The target is the archaeal protein GrpE.

Target sequence: MSEDPEDDVPIEGDIDEGKEEDSTQSLEERILELEKELQYSAAEIINTRQRLMRDKNEALKYGSANLASKIIPIIDSLARAVESSGKDKNSESIVEGVKLIMENITLALNNEGIEKIEIVENSFDPTTMEAIASIPCPDGEEPGKIVQVIEDGYKLHDRVLRAAKVIVYEG

Starting binder: SSPEEEEEDRKIVAARRAKIIRLLRDLLELVEALDRASRGRNRRIRRLKRLVEDVLAEAEREAS

The predicted pose of the binder on its target:
Amino acid sequence: MSEDPEDDVPIEGDIDEGKEEDSTQSLEERILELEKELQYSAAEIINTRQRLMRDKNEALKYGSANLASKIIPIIDSLARAVESSGKDKNSESIVEGVKLIMENITLALNNEGIEKIEIVENSFDPTTMEAIASIPCPDGEEPGKIVQVIEDGYKLHDRVLRAAKVIVYEG
Amino acid sequence: SSPEEEEEDRKIVAARRAKIIRLLRDLLELVEALDRASRGRNRRIRRLKRLVEDVLAEAEREAS
């Protein structure tokens, strides 16, 4: 238990000085350790703040993605429904009103950053397009080029909301 | 950023979504008129109506 009998006390001055000096050195080491911990915590606060700011900016930039993804099928369905309504005089003014409102919805989506994916020189881009079929490549055409766009794609800024669906030449 | 800037950003986003929701409601009203004019016989109009109804209902739930 204790290895400090009273016989060791003859050097109380030295013991007291050694004990006090060891305590002071231990406190100095603890202070240095706490300073390192404070520096680490400050860095973590900065890193957390930067991450939260980035998350906020992405939420503002991409906040319309979920709603836009659901409106895009309405655009497709509208075109088919309008085509099938024919030239009925009773519904002609209603069809024109529907088209106008859909144009305004499209404009509102464009103001949020939603755009149709463009096909450049019939070049297939697997990051924005899905090849759903391929056909034999005739002489004079390039394998892998786009033959036809079956379904338009849409993006929000740099995020693809719906890939375009295309048919390509076999390569 | 400040709490005032965060609140202003939220108001801008909410205003944009409220505009789209109003347009979807107006769209639904006209699509319902088309459905009545076809007496429910046009499958493409019925599909369009269902799609608009579903999207509008979801958007209104998220806004509340």

None of these binders was made or tested, so every structure and every effect on binding is a prediction.

The first mutant changed the binder's asparagine 42 to tyrosine, and it came out far behind the starting design in the prediction. From the loop between the binder's two helices, Asn42 had hydrogen-bonded to the target's Ser84. With tyrosine there, no reliable binding arrangement emerged, perhaps because the large ring suited this loop poorly.

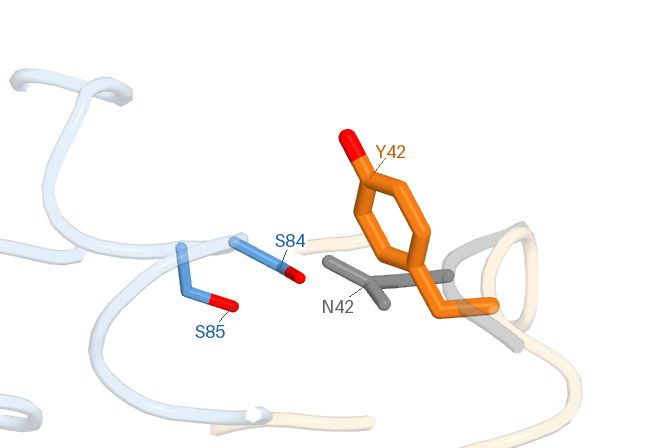
Asparagine 42 to tyrosine, with the old side chain in gray, the new one in orange, and the target's Ser84 and Ser85 in blue. Only one of the repeated predictions is pictured each time, with dashes for its possible hydrogen bonds; the text counts only contacts that most of the models share.

Next, asparagine 42 went to lysine and arginine 47 to histidine. The prediction put this pair far behind. Arg47, on the binder's second helix, had sat near the target's Arg80, so replacing it might have eased a repulsion between positive charges. But lysine brought a new positive charge to the loop, and the complex became uncertain. Either mutation could have been responsible.

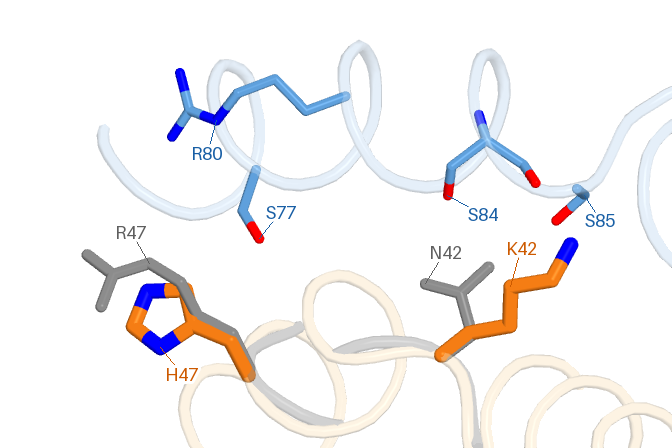
Asparagine 42 to lysine and arginine 47 to histidine, overlaid on the earlier pose beside the target's Ser77, Arg80, Ser84 and Ser85.

Changing valine 55 to glutamate left the binder far behind in the prediction. Val55, on the second helix, had rested against the target's Lys70 and Ile74. Glutamate might in principle have paired with that lysine, but the mutant found no convincing placement. A charge against the nonpolar Ile74 was probably too costly.

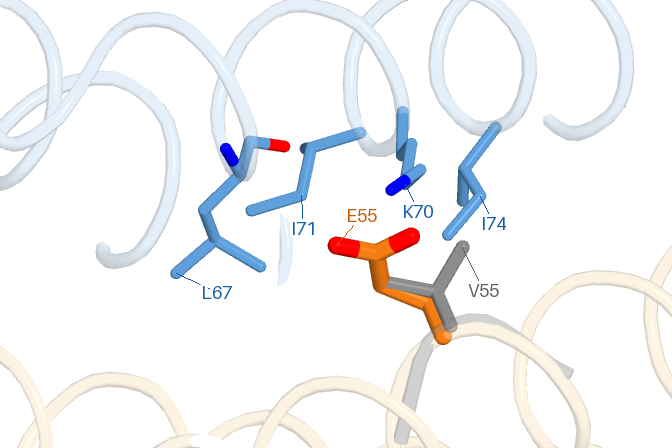
Valine 55 to glutamate, overlaid on the earlier pose near the target's Leu67, Lys70, Ile71 and Ile74.

Another mutant combined arginine 16 to lysine with asparagine 42 to leucine, and it trailed by a wide margin in the prediction. Arg16, on the binder's first helix, had formed a salt bridge with the target's Glu112. Lysine kept the charge but had a shorter reach, while leucine could not reproduce the hydrogen bond to the target's Ser84. No dependable complex remained to tell these effects apart.

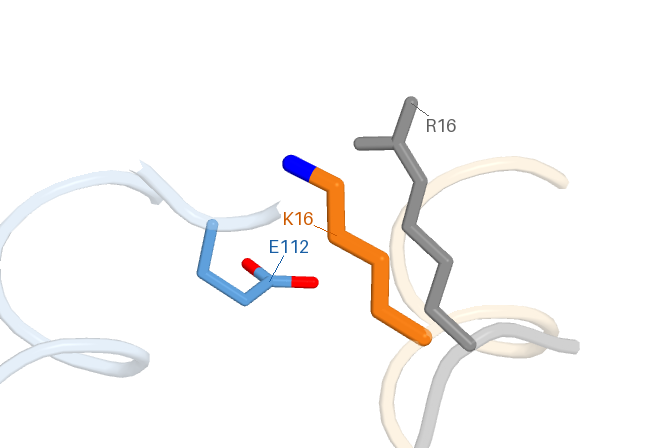
Arginine 16 to lysine, with the target's Glu112.

Arginine 16 to alanine, together with isoleucine 20 to threonine, came out far behind in the prediction. Alanine could not bridge to the target's Glu112, and threonine offered less nonpolar surface where the binder's Ile20 had met the target's Leu67. Trimming neighboring turns of the first helix may have removed too much support, and the binder's position became unclear.

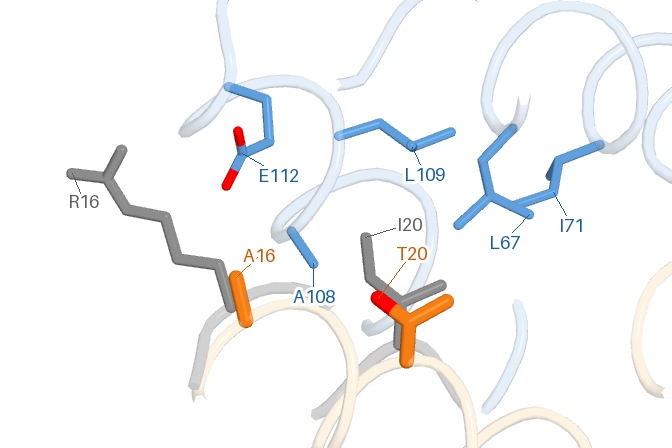
Isoleucine 20 to threonine and arginine 16 to alanine, overlaid on the earlier pose with the target's Leu67, Ile71, Ala108, Leu109 and Glu112.

When leucine 30 went to isoleucine and valine 52 to alanine, the predicted result was again far behind. The binder's Leu30 had lain across the target's Gly97, Val98 and Ile101, and its Val52 had touched the target's Ile74. Both replacements stayed hydrophobic, yet no trustworthy pose survived. Altered branching at one site or lost volume at the other could have spoiled the fit.

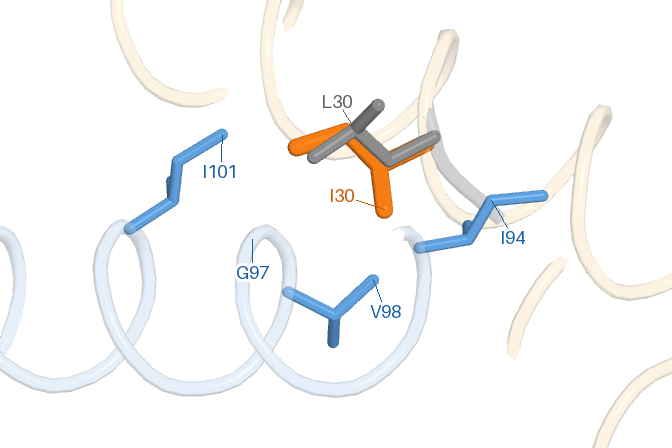
Leucine 30 to isoleucine, overlaid on the earlier pose against the target's Ile94, Gly97, Val98 and Ile101.

Valine 52 to tyrosine, made alone, fell far behind in the prediction. Where the binder's valine had fitted against the target's Ile74, the much larger ring gave no well-defined complex. This suggested limited room, or a poor setting for a hydroxyl group.

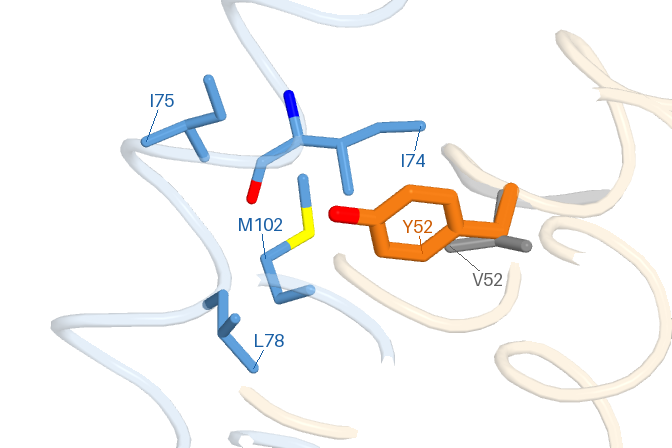
Valine 52 to tyrosine, overlaid on the earlier pose among the target's Ile74, Ile75, Leu78 and Met102.

The next mutant paired asparagine 42 to histidine with arginine 44 to aspartate, and it came out about level in the prediction. The binder's His42 touched the target's Ser84 without the old hydrogen bond. Asp44, on the second helix, supplied that bond instead and kept arginine's contacts with the target's Arg80 and Ala81. One mutation may have compensated for the other. The starting design remained the running best.

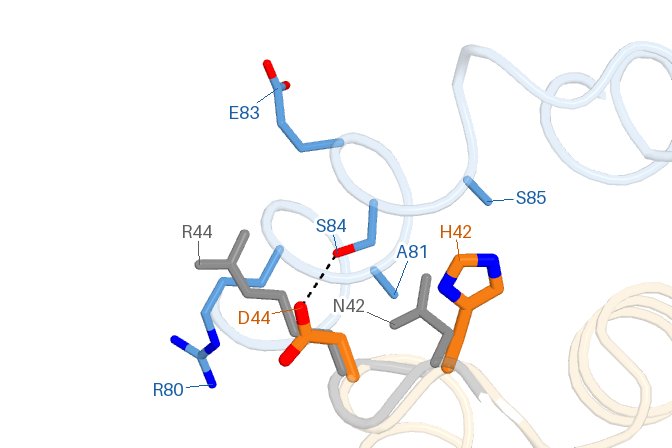
Arginine 44 to aspartate and asparagine 42 to histidine, with the target's Arg80, Ala81, Glu83, Ser84 and Ser85.

Glutamate 29 to isoleucine came out ahead in the prediction and became the running best. Neither side chain, on the binder's first helix, made lasting contact with the target, so the contacts did not explain the gain. An effect on the binder's own fold or charge was possible.

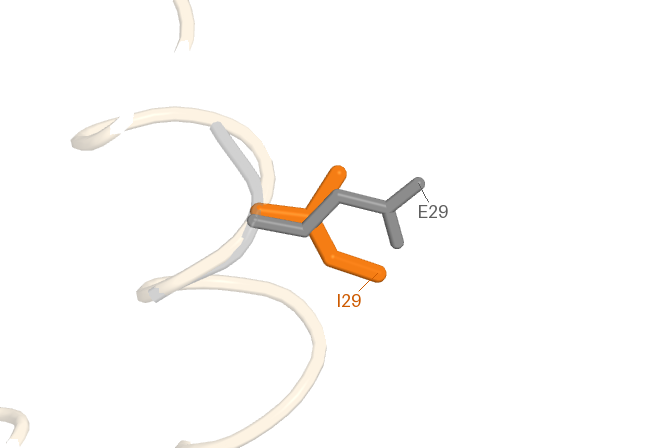
Glutamate 29 to isoleucine, with no target residue near enough to be drawn.

On that background, isoleucine 45 to valine made little predicted difference and was not kept. Both side chains, on the second helix, only grazed the target's Ala81 and Ser85, so there was probably little to lose. A new backbone hydrogen bond between the binder's Leu48 and the target's Ser77 brought no evident advantage.

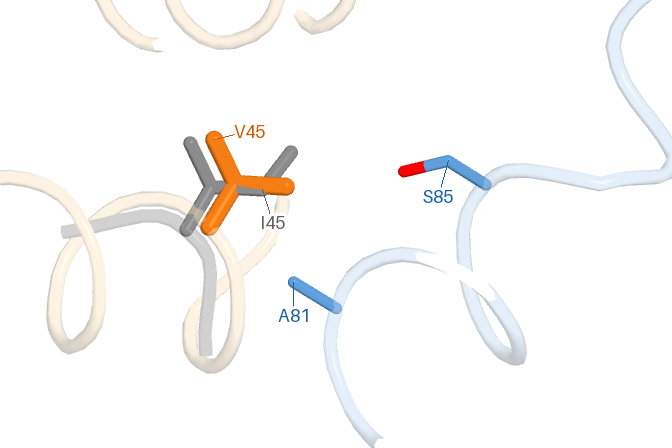
Isoleucine 45 to valine, beside the target's Ala81 and Ser85.

With arginine 16 changed to isoleucine, the binder dropped far behind the running best in the prediction. The binder's Arg16 had been lying against the target's Glu112, and its replacement left no credible complex. This time the mutation stood alone, suggesting that a long, positively charged side chain mattered here. The earlier lysine pair hinted that charge alone might not suffice.

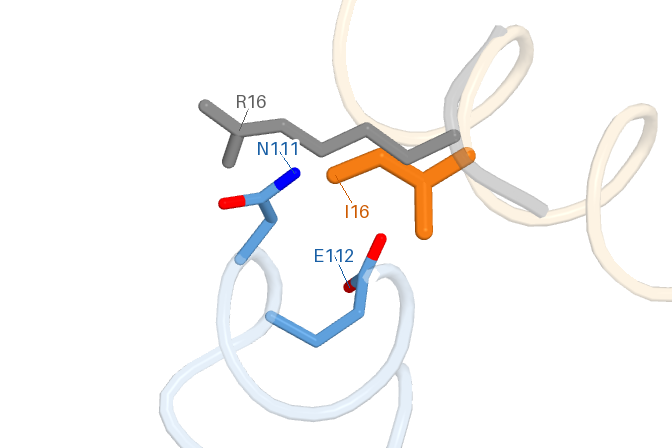
Arginine 16 to isoleucine, overlaid on the earlier pose by the target's Asn111 and Glu112.

Isoleucine 20 to tyrosine was then combined with arginine 44 to aspartate. This mutant moved ahead in the prediction, and both mutations joined Ile29 in the running best. The binder's Ile20 had reached the target's Leu67 and Ala108. Tyr20 kept those partners, extended to Ala68, Ile71 and Leu109, and both touched and hydrogen-bonded to Glu112. Its ring seemed to fill a nonpolar patch while its hydroxyl found a polar partner at the edge.

The binder's Asp44 again hydrogen-bonded to the target's Ser84, and it placed a negative charge near the target's Arg80. Elsewhere, the binder's Val13, Lys19 and Leu27 gained contact with the target's Gly63, Ala108 and Leu78, respectively. Neither mutation was tried alone, so the credit belonged to the pair.

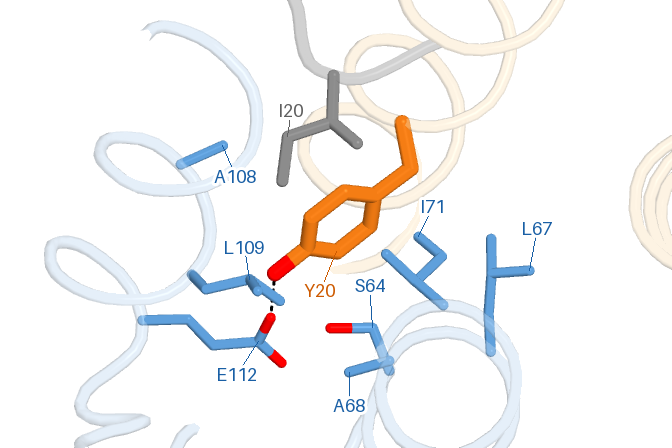
Isoleucine 20 to tyrosine, with the target's Ser64, Leu67, Ala68, Ile71, Ala108, Leu109 and Glu112.

Arginine 17 to isoleucine and alanine 33 to phenylalanine, both on the first helix, finished roughly even with the running best in the prediction. The binder's Ile17 kept the contact with the target's Leu67 and added Ser64, while Phe33 met only the target's Ile94, as alanine had. The extra hydrophobic surface apparently offered little, and the pair was not carried forward.

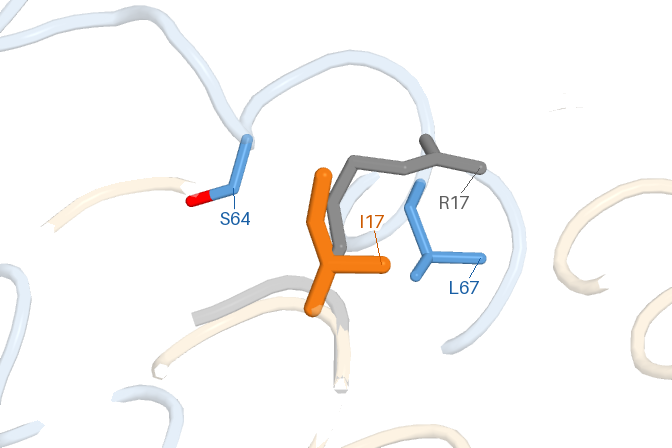
Arginine 17 to isoleucine, next to the target's Ser64 and Leu67.

For leucine 30 to tyrosine, the prediction was essentially unchanged, so leucine stayed. The binder's Tyr30 covered the target's Gly97, Val98 and Ile101 as before and also reached Ile94. Glycine's lack of a side chain may have left room for the ring, but the wider contact earned no advantage.

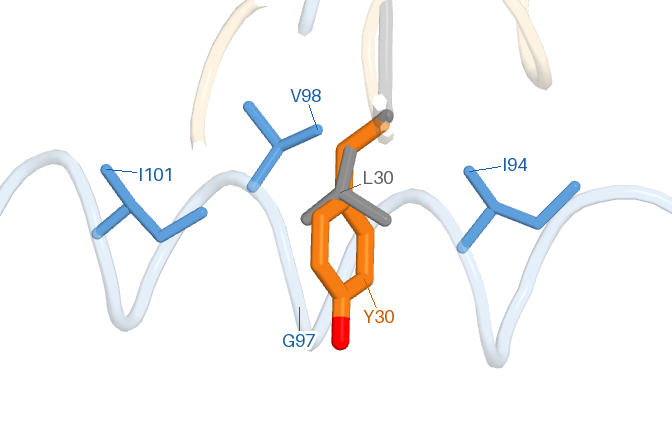
Leucine 30 to tyrosine, against the target's Ile94, Gly97, Val98 and Ile101.

Leucine 23 to phenylalanine, with aspartate 44 to arginine, came out behind in the prediction. On the first helix, Phe23 met the target's Asn104 and Ile105 just as leucine had. The binder's Arg44 gained a salt bridge to the target's Glu83 but gave up the hydrogen bond to Ser84. The binder's Leu24 also lost the target's Ile71, and its Leu27 traded the target's Leu78 for Met102. Shifted packing or the lost bond may have outweighed the new bridge.

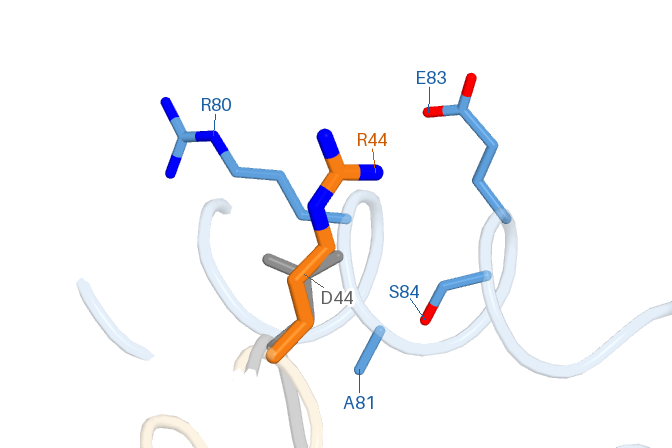
Aspartate 44 to arginine, with the target's Arg80, Ala81, Glu83 and Ser84.

Aspartate 9 to serine came out neither ahead nor behind in the prediction and was not retained. Early in the first helix, Asp9 had leaned on the target's Lys56 and Leu60, whereas serine only brushed them. These peripheral contacts seemed to contribute little.

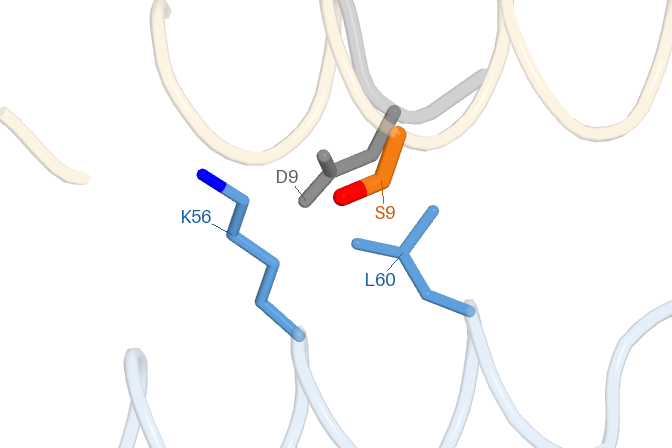
Aspartate 9 to serine, near the target's Lys56 and Leu60.

Changing tyrosine 20 to threonine and aspartate 44 to arginine put the binder behind in the prediction. Its Thr20 reached only the target's Leu67, giving up the rest of the patch and the hydrogen bond to Glu112, while its Arg44 lost the target's Ser84. The contacts that the binder's Val13, Lys19 and Leu27 had gained vanished too. This supported the value of Tyr20 and Asp44 together, without separating them.

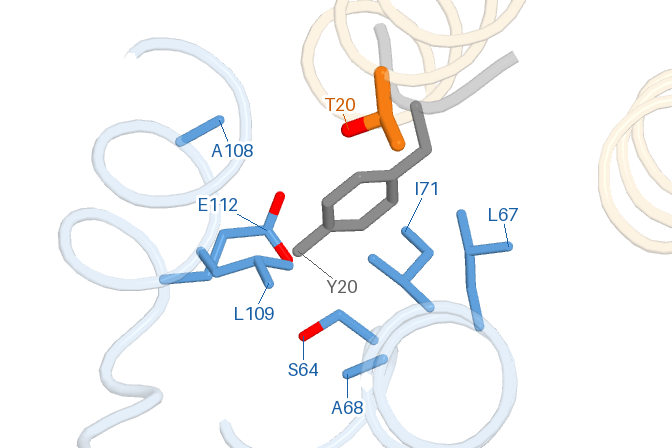
Tyrosine 20 to threonine, with the target's Ser64, Leu67, Ala68, Ile71, Ala108, Leu109 and Glu112.

Asparagine 42 to serine, paired with isoleucine 45 to tryptophan, roughly tied in the prediction and was not kept. By now the binder's Asn42 only skimmed the target's Ser84 and Ser85, and serine made no persistent contact. The binder's Trp45 settled against the target's Ala81, Val82 and Ser85, and its Leu34 reached the target's Val95. However, the binder's Ala33, Asp44 and Leu48 lost contact with the target's Ile94, Arg80 and Ala81, respectively. Gains and losses appeared to cancel.

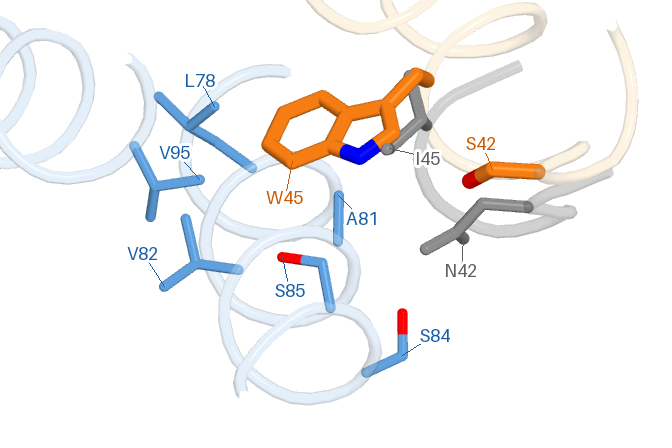
Isoleucine 45 to tryptophan and asparagine 42 to serine, with the target's Leu78, Ala81, Val82, Ser84, Ser85 and Val95.

The best design overall carried isoleucine 20 to tyrosine, glutamate 29 to isoleucine and arginine 44 to aspartate. It came out far ahead of the start in the prediction, with a confidently modelled interface.

Final binder: SSPEEEEEDRKIVAARRAKYIRLLRDLLILVEALDRASRGRNRDIRRLKRLVEDVLAEAEREAS

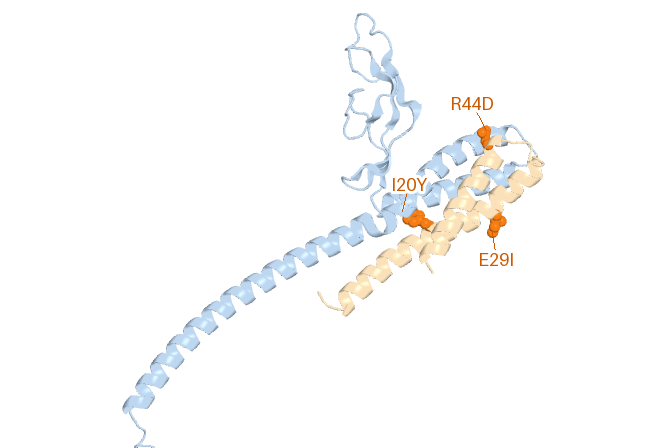
The whole final complex, with the target in pale blue, the binder in pale orange, and the side chains that differ from the start as orange spheres.

So what did this target want? The predictions favored a hydrophobic face spanning both binder helices. On the first, leucines 23, 24, 27, 30 and 34 covered a surface including the target's Ile71, Leu78, Ile94, Val98, Ile101 and Ile105. On the second, Leu48 lay by the target's Leu78 and Ala81, while Leu51, Val52 and Val55 gathered around its Ile74. Compact nonpolar side chains seemed to suit binder positions 52 and 55, where tyrosine and glutamate, respectively, were the substitutions to avoid.

Around that face, the predictions favored keeping the binder's Arg16, which in the best design touched the target's Glu112 and hydrogen-bonded to the backbone of its Leu60. They also favored the pairing of Tyr20, spanning the target's Leu67, Leu109 and Glu112, with Asp44, bonded to the target's Ser84. The binder's Glu58 kept its salt bridge to the target's Lys70, though it was never varied, and Ile29 helped for reasons the contacts did not reveal. Binder positions 9, 17, 30, 33 and 45 tolerated the changes seen in the level mutants, but extra bulk there brought no predicted gain. The loop called for care: serine and histidine at binder position 42 were tolerated alongside other mutations, whereas tyrosine alone was strongly disfavored.